Mutating an antibody against a helix-turn-helix protein

The starting design is an antibody Fv that sits across the helices and neighboring strands and loops of its target, a helix-turn-helix type 11 domain-containing protein from Bacteroidota.

Starting design: VH: EVQLQQSGPELEKPGASVKISCMASGYTFTNYRMNWVKQSNGKSLEWIGNIYPANDFKRYNQKFKDKATLTVDKSSSTAYMQLKSLTSEDSAVYYCARFSELNFGGIDFGYWGQGTSVTVSS VL: DIVMTQSPATLSVTPGDRVSLSCRASQSDDIDVHWYQQKSHESPRLLIKYGETADIPSRFSGSGSGSDFTLSINSVEPEDVGVYYCQNDDSNSTTFGSGTKLEIK

Target: MDELKPLDIAHRFIRRLHCESTGTRGELARHLGITPAWVNTYKNKIEELYKVNIQYCRKRETYFVSEDDRKKLPPPYLE

Co-folded model of the target and the binder:
């Protein structure tokens, strides 16, 4: 289970990206149970894995991807 | 030991193109993005972009999107940056750099090449 | 773009002095700041990153939050001569400060 923790964190990040409701970096960090610095690291890893550009909207206080890039992410899977 | 060995100095005419190389050793080349940084006038540092060698995923600073092209050759563990349509403003030292991310959070440039000087004659 | 403003531009000191180099971001909280040292004719070298200080002398320390960050050297040595840069890591881009040159009187 602990060997899969990084994968779980990445999937939870991706689910919030699909909803465009991650919050600020600090809020997302709290939700994911990691430091704010690690949010940057997971963002970079998700970008590499799925070839997407994750951006941050200051007005909406959320990370997001373009509509085209969203199609490259795994679906917001519940199982 | 991680090492980034860059190609030698370049002197070019306005309007020309130049291609700078960065040969990596001491780590698995495909596991880390390669970043490029411009240093103008021995002072100003600007991030240009990076490339992920495993799948050629590229990310550019918008300022450099139409100036720089990043590529890799996985078989030689070498990253390249091509600068096109050179002007005197492109005269600078260019560095390749790798993130130091291993067991820590954060994204920072932990390993740097020795730099490649590009001079564009006016 | 986020502008990183460093001060002072040049700092002249005597060995043994305690010094502080300032870096201010033009926008927003939740910015990590990393510090680099560049000696004459060398590449930049990472000194301080969030949560990590390996392979640097203990006399260097980083502090700060929000938009204001400080690199401290508690006892300057002659080998510390060089230019010091701060770097922020914004989700959309990465920017560097203009640098602080550290000199020995």
């Amino acid at each position: 289970m602990d060997e899969l923790k990084p994968l779980d964190i990445a999937h939870r990040f991706i689910r919030r990206l699909h909803c465009e409701s991650t919050g600020t970096r600090g809020e997302l960090a709290r939700h994911l149970g990691i430091t704010p610095a690690w949010v940057n690291t997971y963002k970079n890893k998700i970008e590499e894995l799925y070839k997407v550009n994750i951006q941050y909207c200051r007005k909406r206080e959320t990370y997001f991807v373009s509509e085209d890039d969203r199609k490259k992410l795994p679906p917001p899977y519940l199982e | 030991e991680v090492q980034l060995q860059q190609s030698g100095p370049e002197l070019e005419k306005p309007g020309a193109s130049v291609k700078i190389s960065c040969m990596a050793s001491g780590y698995t080349f495909t596991n880390y993005r390669m970043n490029w940084v411009k240093q103008s006038n021995g002072k100003s540092l600007e991030w240009i972009g990076n490339i992920y060698p495993a799948n050629d995923f590229k990310r550019y600073n918008q300022k450099f999107k139409d100036k720089a092209t990043l590529t890799v050759d996985k078989s030689s563990s070498t990253a390249y940056m091509q600068l096109k349509s050179l002007t005197s403003e492109d005269s600078a030292v260019y560095y390749c750099a790798r993130f130091s991310e291993l067991n820590f959070g954060g994204i920072d440039f932990g390993y740097w090449g020795q730099g490649t000087s590009v001079t564009v004659s006016s | 773009d986020i502008v990183m403003t460093q001060s002072p531009a040049t700092l002249s000191v005597t060995p043994g002095d305690r010094v502080s180099l300032s870096c201010r971001a033009s926008q927003s909280d939740d910015i990590d700041v990393h510090w680099y040292q560049q000696k004459s004719h060398e590449s930049p070298r990472l000194l301080i990153k969030y949560g990590e200080t390996a392979d640097i002398p203990s006399r260097f320390s980083g502090s700060g939050s929000g938009s204001d960050f400080t690199l401290s050297i508690n006892s300057v040595e002659p080998e510390d001569v060089g230019v010091y840069y701060c770097q922020n890591d914004d989700s959309n881009s990465t920017t560097f400060g203009s640098g602080t040159k550290l000199e020995i009187k």

Numbering runs sequentially along each chain. Antibody residues are marked heavy or light, and unmarked residues belong to the target. The heavy chain covers the helical stretch from Ala37 to Glu48 and the loop beyond it, while the light chain reaches Arg25, Lys43 and Arg58. All structures and changes in binding here are predictions, not measurements. Each candidate is built on and compared with the template, the best design so far.

What happens with leucine in place of light Asp90, which forms a salt bridge with Arg58, and aspartate in place of light Ser91, which rests against Lys43 and Tyr63? The pair is predicted to be strongly deleterious. No reliable pose emerges, perhaps because leucine cannot pair with a positive charge, though either mutation could be responsible.

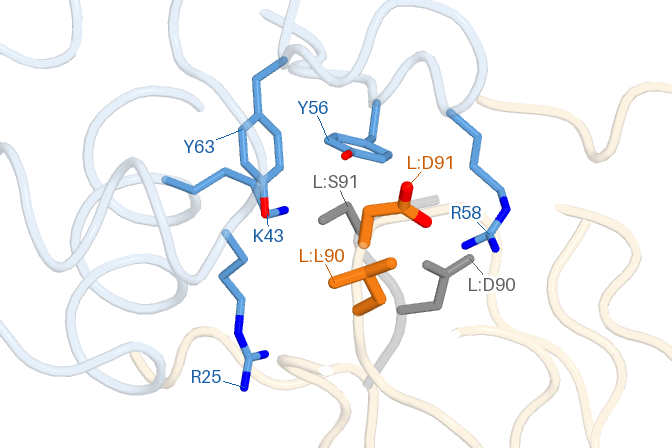
Light Leu90 and light Asp91 are shown with Lys43, Arg58 and Tyr63, with old side chains gray, new ones orange and target residues blue. Each close-up shows one of several predicted models, with close polar atoms joined by dashes; the text follows the consensus of the predictions, so the two can differ.

What about valine in place of light Ile31, which only grazes Arg25? This too is predicted to be strongly deleterious, leaving the antibody's placement uncertain. So faint a contact does not explain the cost of removing one carbon.

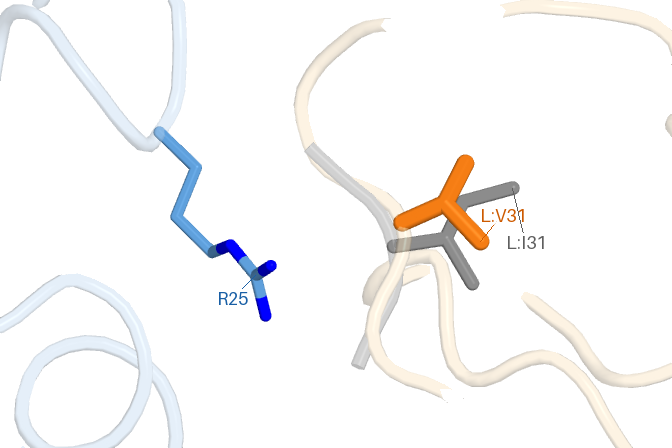
Valine in place of light Ile31 is shown with Arg25.

Heavy Tyr52 lies against Glu48, and light Ser91 against Lys43 and Tyr63. How do aspartate and isoleucine, respectively, fare in their places? The predicted effect is strongly deleterious, with no dependable pose. Aspartate may repel Glu48, or the branched isoleucine may crowd its site.

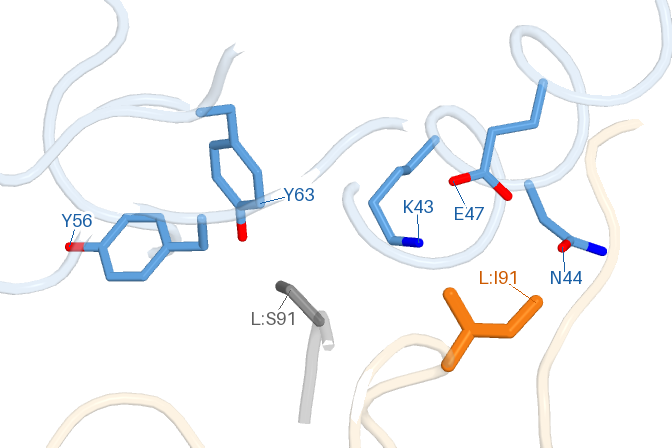
Isoleucine in place of light Ser91, laid onto the earlier pose, is shown with Lys43 and Tyr63.

Heavy Gly106 hydrogen bonds through its backbone to Ala37 and Thr41, while heavy Ile107 touches Asn40 and Asn44. What follows from leucine in place of the glycine and glutamine in place of the isoleucine? The candidate is predicted to be strongly deleterious and cannot be placed reliably. Such a close backbone approach may leave no room for leucine, although glutamine could also contribute.

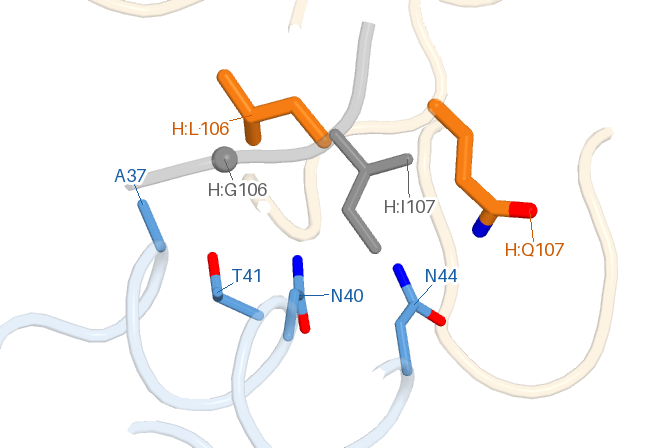
Heavy Leu106 and heavy Gln107 are shown with Ala37, Asn40, Thr41 and Asn44.

What comes of threonine in place of heavy Glu101, which has no stable target contact, and asparagine in place of light Asp90, the partner of Arg58? Together they are predicted to be strongly deleterious, and the pose is unresolved. Both candidates that neutralize light Asp90 fare badly, suggesting its charge matters, but neither isolates it.

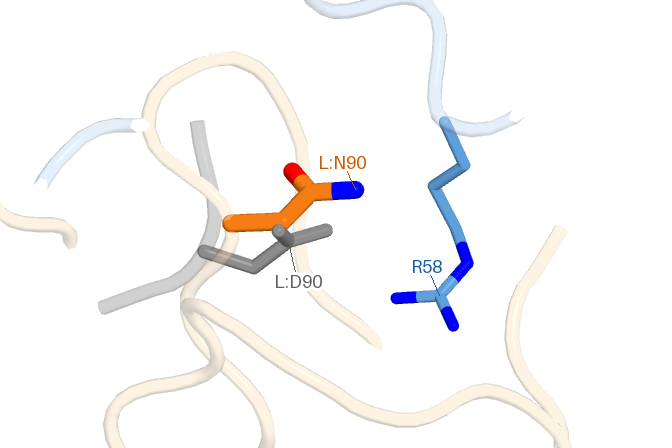
Asparagine in place of light Asp90 is shown with Arg58.

Light Gln27 just brushes Arg58, so what does tryptophan do in its place? It is predicted to be beneficial, and this candidate becomes the template. The broad ring lies against Arg58, plausibly exploiting the attraction between aromatic faces and positive groups.

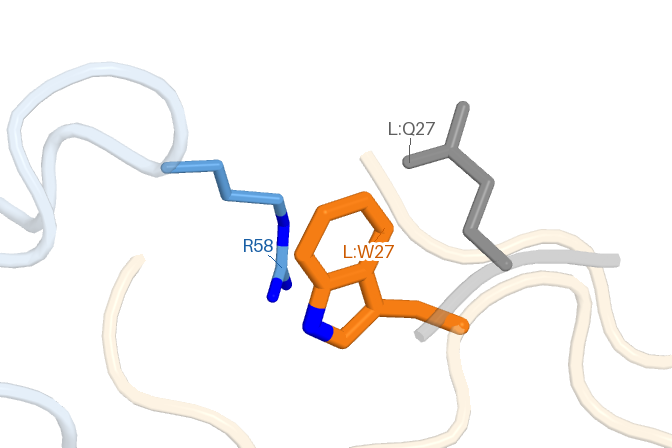
Tryptophan in place of light Gln27 is shown with Arg58.

What about asparagine in place of heavy Gly105, whose backbone hydrogen bonds to Thr41, with glycine in place of light Asp29, which touches Thr24? The combination is predicted to be deleterious. The asparagine meets Ala37 instead and the glycine makes no lasting contact, so either lost interaction may account for the decline.

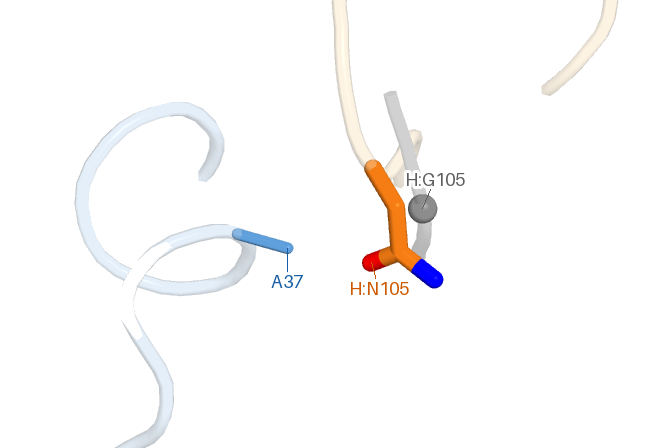
Asparagine in place of heavy Gly105 is shown with Ala37, with the old binder laid onto the new pose.

How does proline fare in place of heavy Asn103, which hydrogen bonds to Lys45, alongside glutamine in place of light Trp27, which covers Arg58? A deleterious effect is predicted. Proline engages Trp38, glutamine still meets Arg58, and light Asp29 gains a salt bridge there. These contacts apparently do not make up for losses that include the Lys45 bond and the aromatic ring.

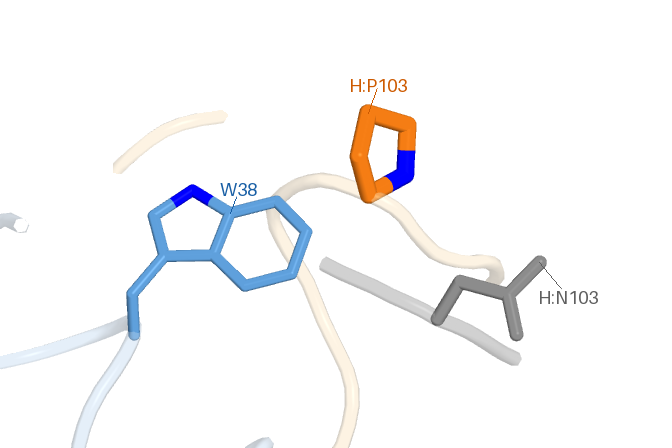
Proline in place of heavy Asn103 is shown with Trp38, with the old binder laid onto the new pose.

Heavy Phe109 has no consistent target contact, and light Ile31 skims Arg25. What happens with aspartate and tryptophan, respectively, in their places? The pair is predicted to be beneficial, and both enter the template. The pose shifts, the tryptophan leans on Arg25, and heavy Leu102 reaches Ala37 and Trp38. The aspartate still lacks a stable target contact, so any contribution from it is probably indirect.

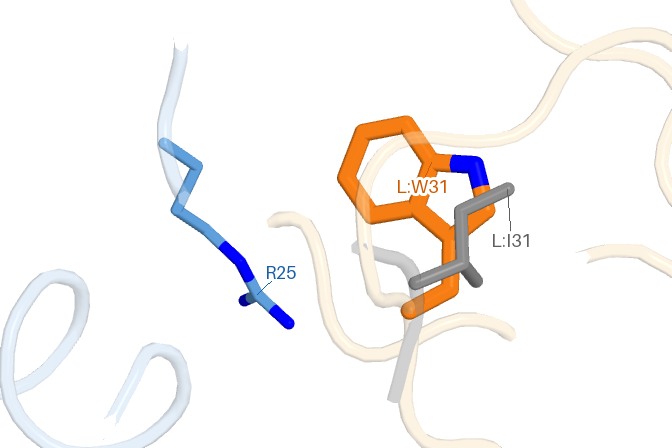
Tryptophan in place of light Ile31 is shown with Arg25.

What results from glycine in place of heavy Asn103, bonded to Lys45, and asparagine in place of heavy Phe104, nestled among Pro6, Trp38, Tyr42 and Lys45? The change is predicted to be strongly deleterious. Both new residues merely graze Trp38, the pose moves, and heavy Arg33 loses its salt bridge with Glu48. Vacating this largely nonpolar patch probably loosens the wider interface.

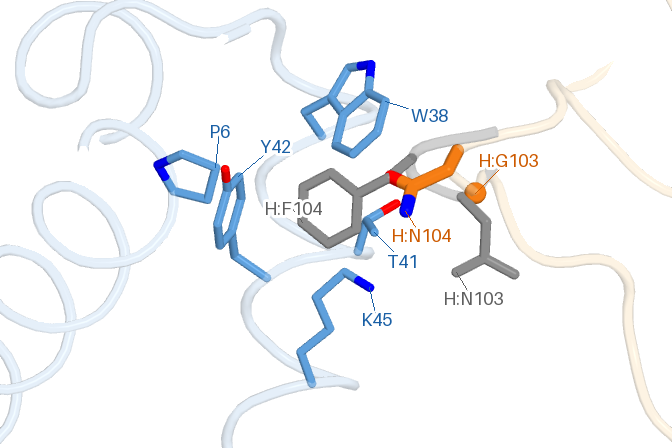
Heavy Gly103 and heavy Asn104 are shown with Pro6, Trp38, Tyr42 and Lys45.

On that same patch, what does leucine in place of heavy Phe104 do alone? It is predicted to be deleterious. Leucine keeps only the Trp38 contact, suggesting that the site needs the ring's reach and shape as well as its hydrophobicity.

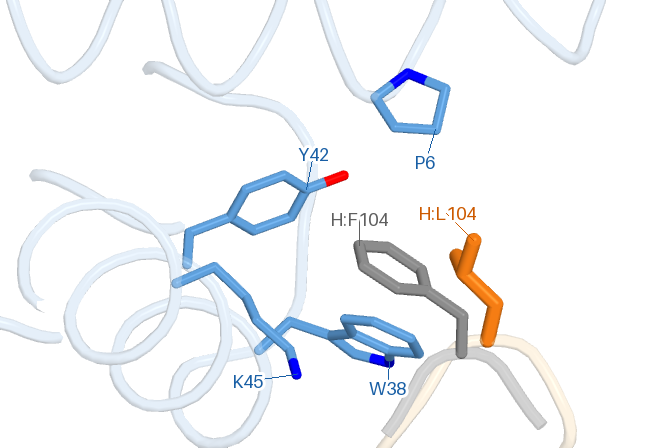
Leucine in place of heavy Phe104 is shown with Pro6, Trp38, Tyr42 and Lys45.

What if isoleucine returns in place of light Trp31, which leans on Arg25? The reversal is predicted to be about neutral, and the template keeps tryptophan. The Arg25 contact fades at little cost, hinting that the earlier gain owes more to heavy Asp109.

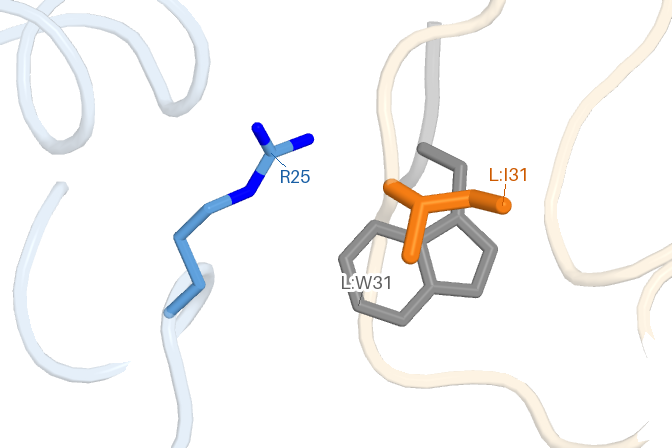
Isoleucine in place of light Trp31 is shown with Arg25.

Light Asp29 and light Asp30 both hydrogen bond to Arg25, and the latter touches Pro36. How do phenylalanine and tryptophan, respectively, do in their places? They are predicted to be strongly deleterious, yielding no trustworthy pose. Two bulky rings may crowd the loop while removing negative charge near Arg25.

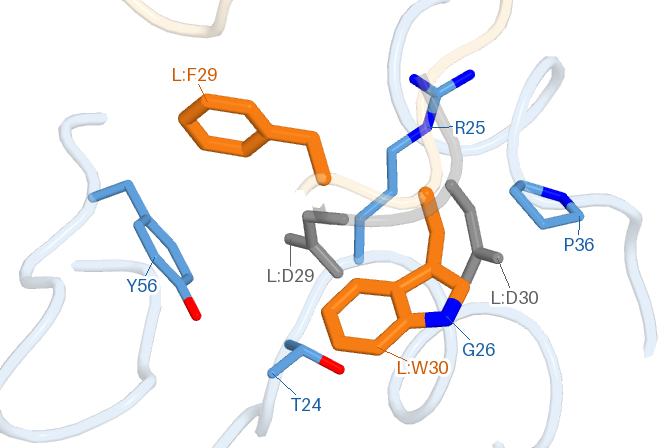
Light Phe29 and light Trp30 are shown with Thr24, Arg25 and Pro36.

What about glycine in place of heavy Phe104, on the patch around Trp38, with threonine in place of light Trp31, against Arg25? The prediction is strongly deleterious. In a shifted pose, glycine scarcely reaches Trp38 and threonine has no stable contact. Losing the phenylalanine is a likely cause, but threonine may add to it, given the result with similarly shaped valine.

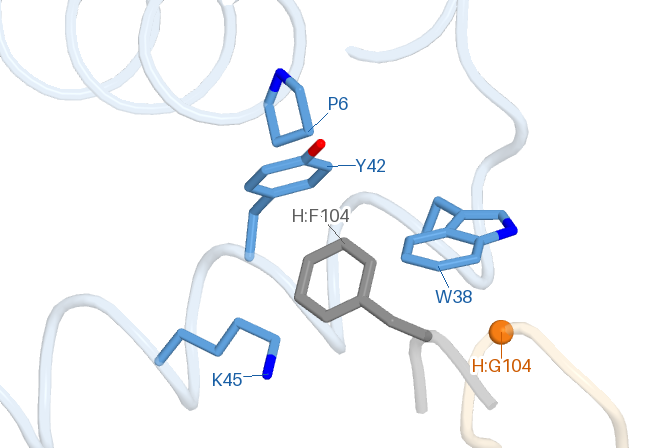
Glycine in place of heavy Phe104 is shown with Pro6, Trp38, Tyr42 and Lys45.

Light Asp30 touches Pro36 and bonds through its backbone to Arg25, while light Asp32 now only brushes Arg25 and Ala37. What do asparagine and serine, respectively, do in their places? They are predicted to be beneficial and join the template. Asparagine keeps the Pro36 contact, and serine grazes Arg25. No new contact explains the gain, though shedding poorly paired charges may lower the cost of displacing water.

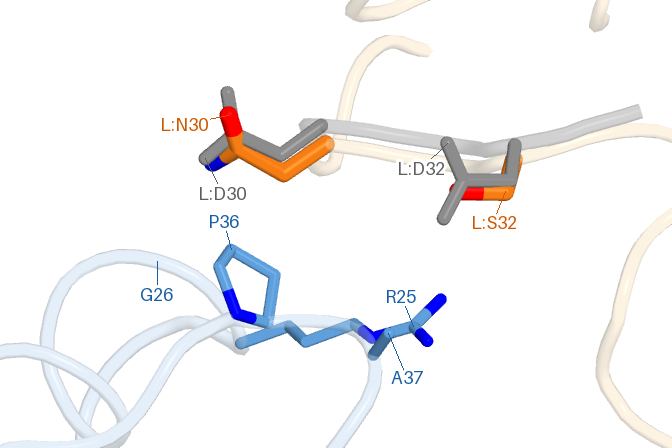
Light Asn30 and light Ser32 are shown with Arg25, Pro36 and Ala37.

What follows from leucine in place of heavy Tyr52, against Glu48, and methionine in place of heavy Phe104, on the Trp38 patch? This candidate is predicted to be strongly deleterious. Leucine still meets Glu48, but methionine holds only Pro6 and Trp38, and heavy Asn103 loses its Lys45 bond. Incomplete coverage of the patch probably contributes.

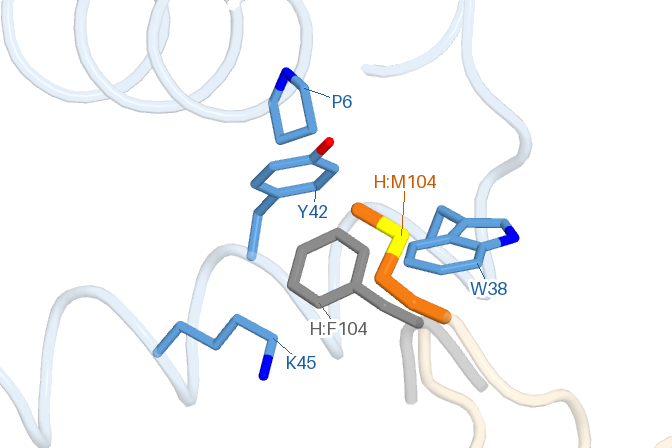
Methionine in place of heavy Phe104 is shown with Pro6, Trp38, Tyr42 and Lys45.

How does asparagine fare in place of heavy Phe57, which spans Glu47, Lys51 and Val52, alongside leucine in place of heavy Phe104 on the Trp38 patch? A strongly deleterious effect is predicted. Asparagine keeps Lys51 and bonds to the Val52 backbone but loses Glu47, while leucine holds only Trp38. The decline exceeds that from leucine alone, suggesting that the heavy Phe57 ring matters too.

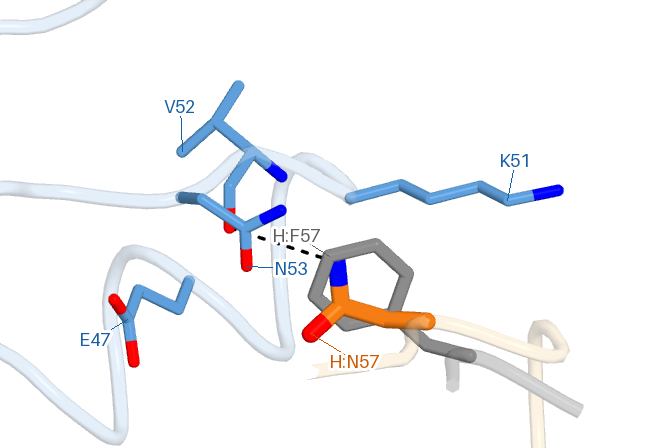
Asparagine in place of heavy Phe57 is shown with Glu47, Lys51 and Val52.

What does arginine do in place of heavy Tyr52, which rests on Glu48? It is predicted to be deleterious. It forms a salt bridge with Glu48, but heavy Arg33 loses its own, and light Asp90 loses one with Lys43. The arginines may be competing for a single partner.

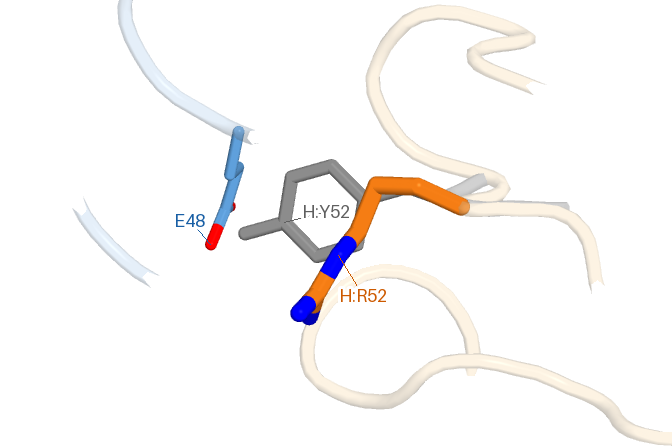
Arginine in place of heavy Tyr52 is shown with Glu48.

The best design carries heavy Asp109 with light Trp27, light Asn30, light Trp31 and light Ser32. Together these mutations are predicted to be strongly beneficial relative to the start, and the interface is modelled with confidence.

Final design: VH: EVQLQQSGPELEKPGASVKISCMASGYTFTNYRMNWVKQSNGKSLEWIGNIYPANDFKRYNQKFKDKATLTVDKSSSTAYMQLKSLTSEDSAVYYCARFSELNFGGIDDGYWGQGTSVTVSS VL: DIVMTQSPATLSVTPGDRVSLSCRASWSDNWSVHWYQQKSHESPRLLIKYGETADIPSRFSGSGSGSDFTLSINSVEPEDVGVYYCQNDDSNSTTFGSGTKLEIK

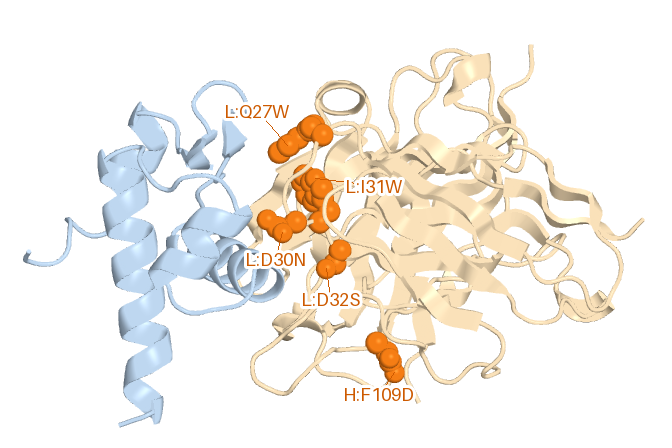
The final complex is shown with the target pale blue, the binder pale orange and the changed side chains as orange spheres.

The predictions favor aromatic rings at heavy Phe104 on the Trp38 patch, at light Trp27 against Arg58 and Tyr56, and probably at heavy Phe57 and heavy Tyr52 near Glu47 and Glu48. Around them, the favored design pairs heavy Arg33 with Glu48, heavy Arg59 with Glu47, light Asp89 with Arg25 and light Asp90 with Lys43, while heavy Asn103 hydrogen bonds to Lys45. Neutral polar residues are favored as a pair at light positions 30 and 32, and heavy Asp109 may help indirectly.

The predictions argue against nonaromatic replacements for heavy Phe104, a competing arginine at Glu48, and valine at light position 31. On the weaker evidence of paired mutations, they also discourage neutralizing light Asp90, enlarging the glycines at heavy positions 105 and 106, and putting bulky rings at light positions 29 and 30.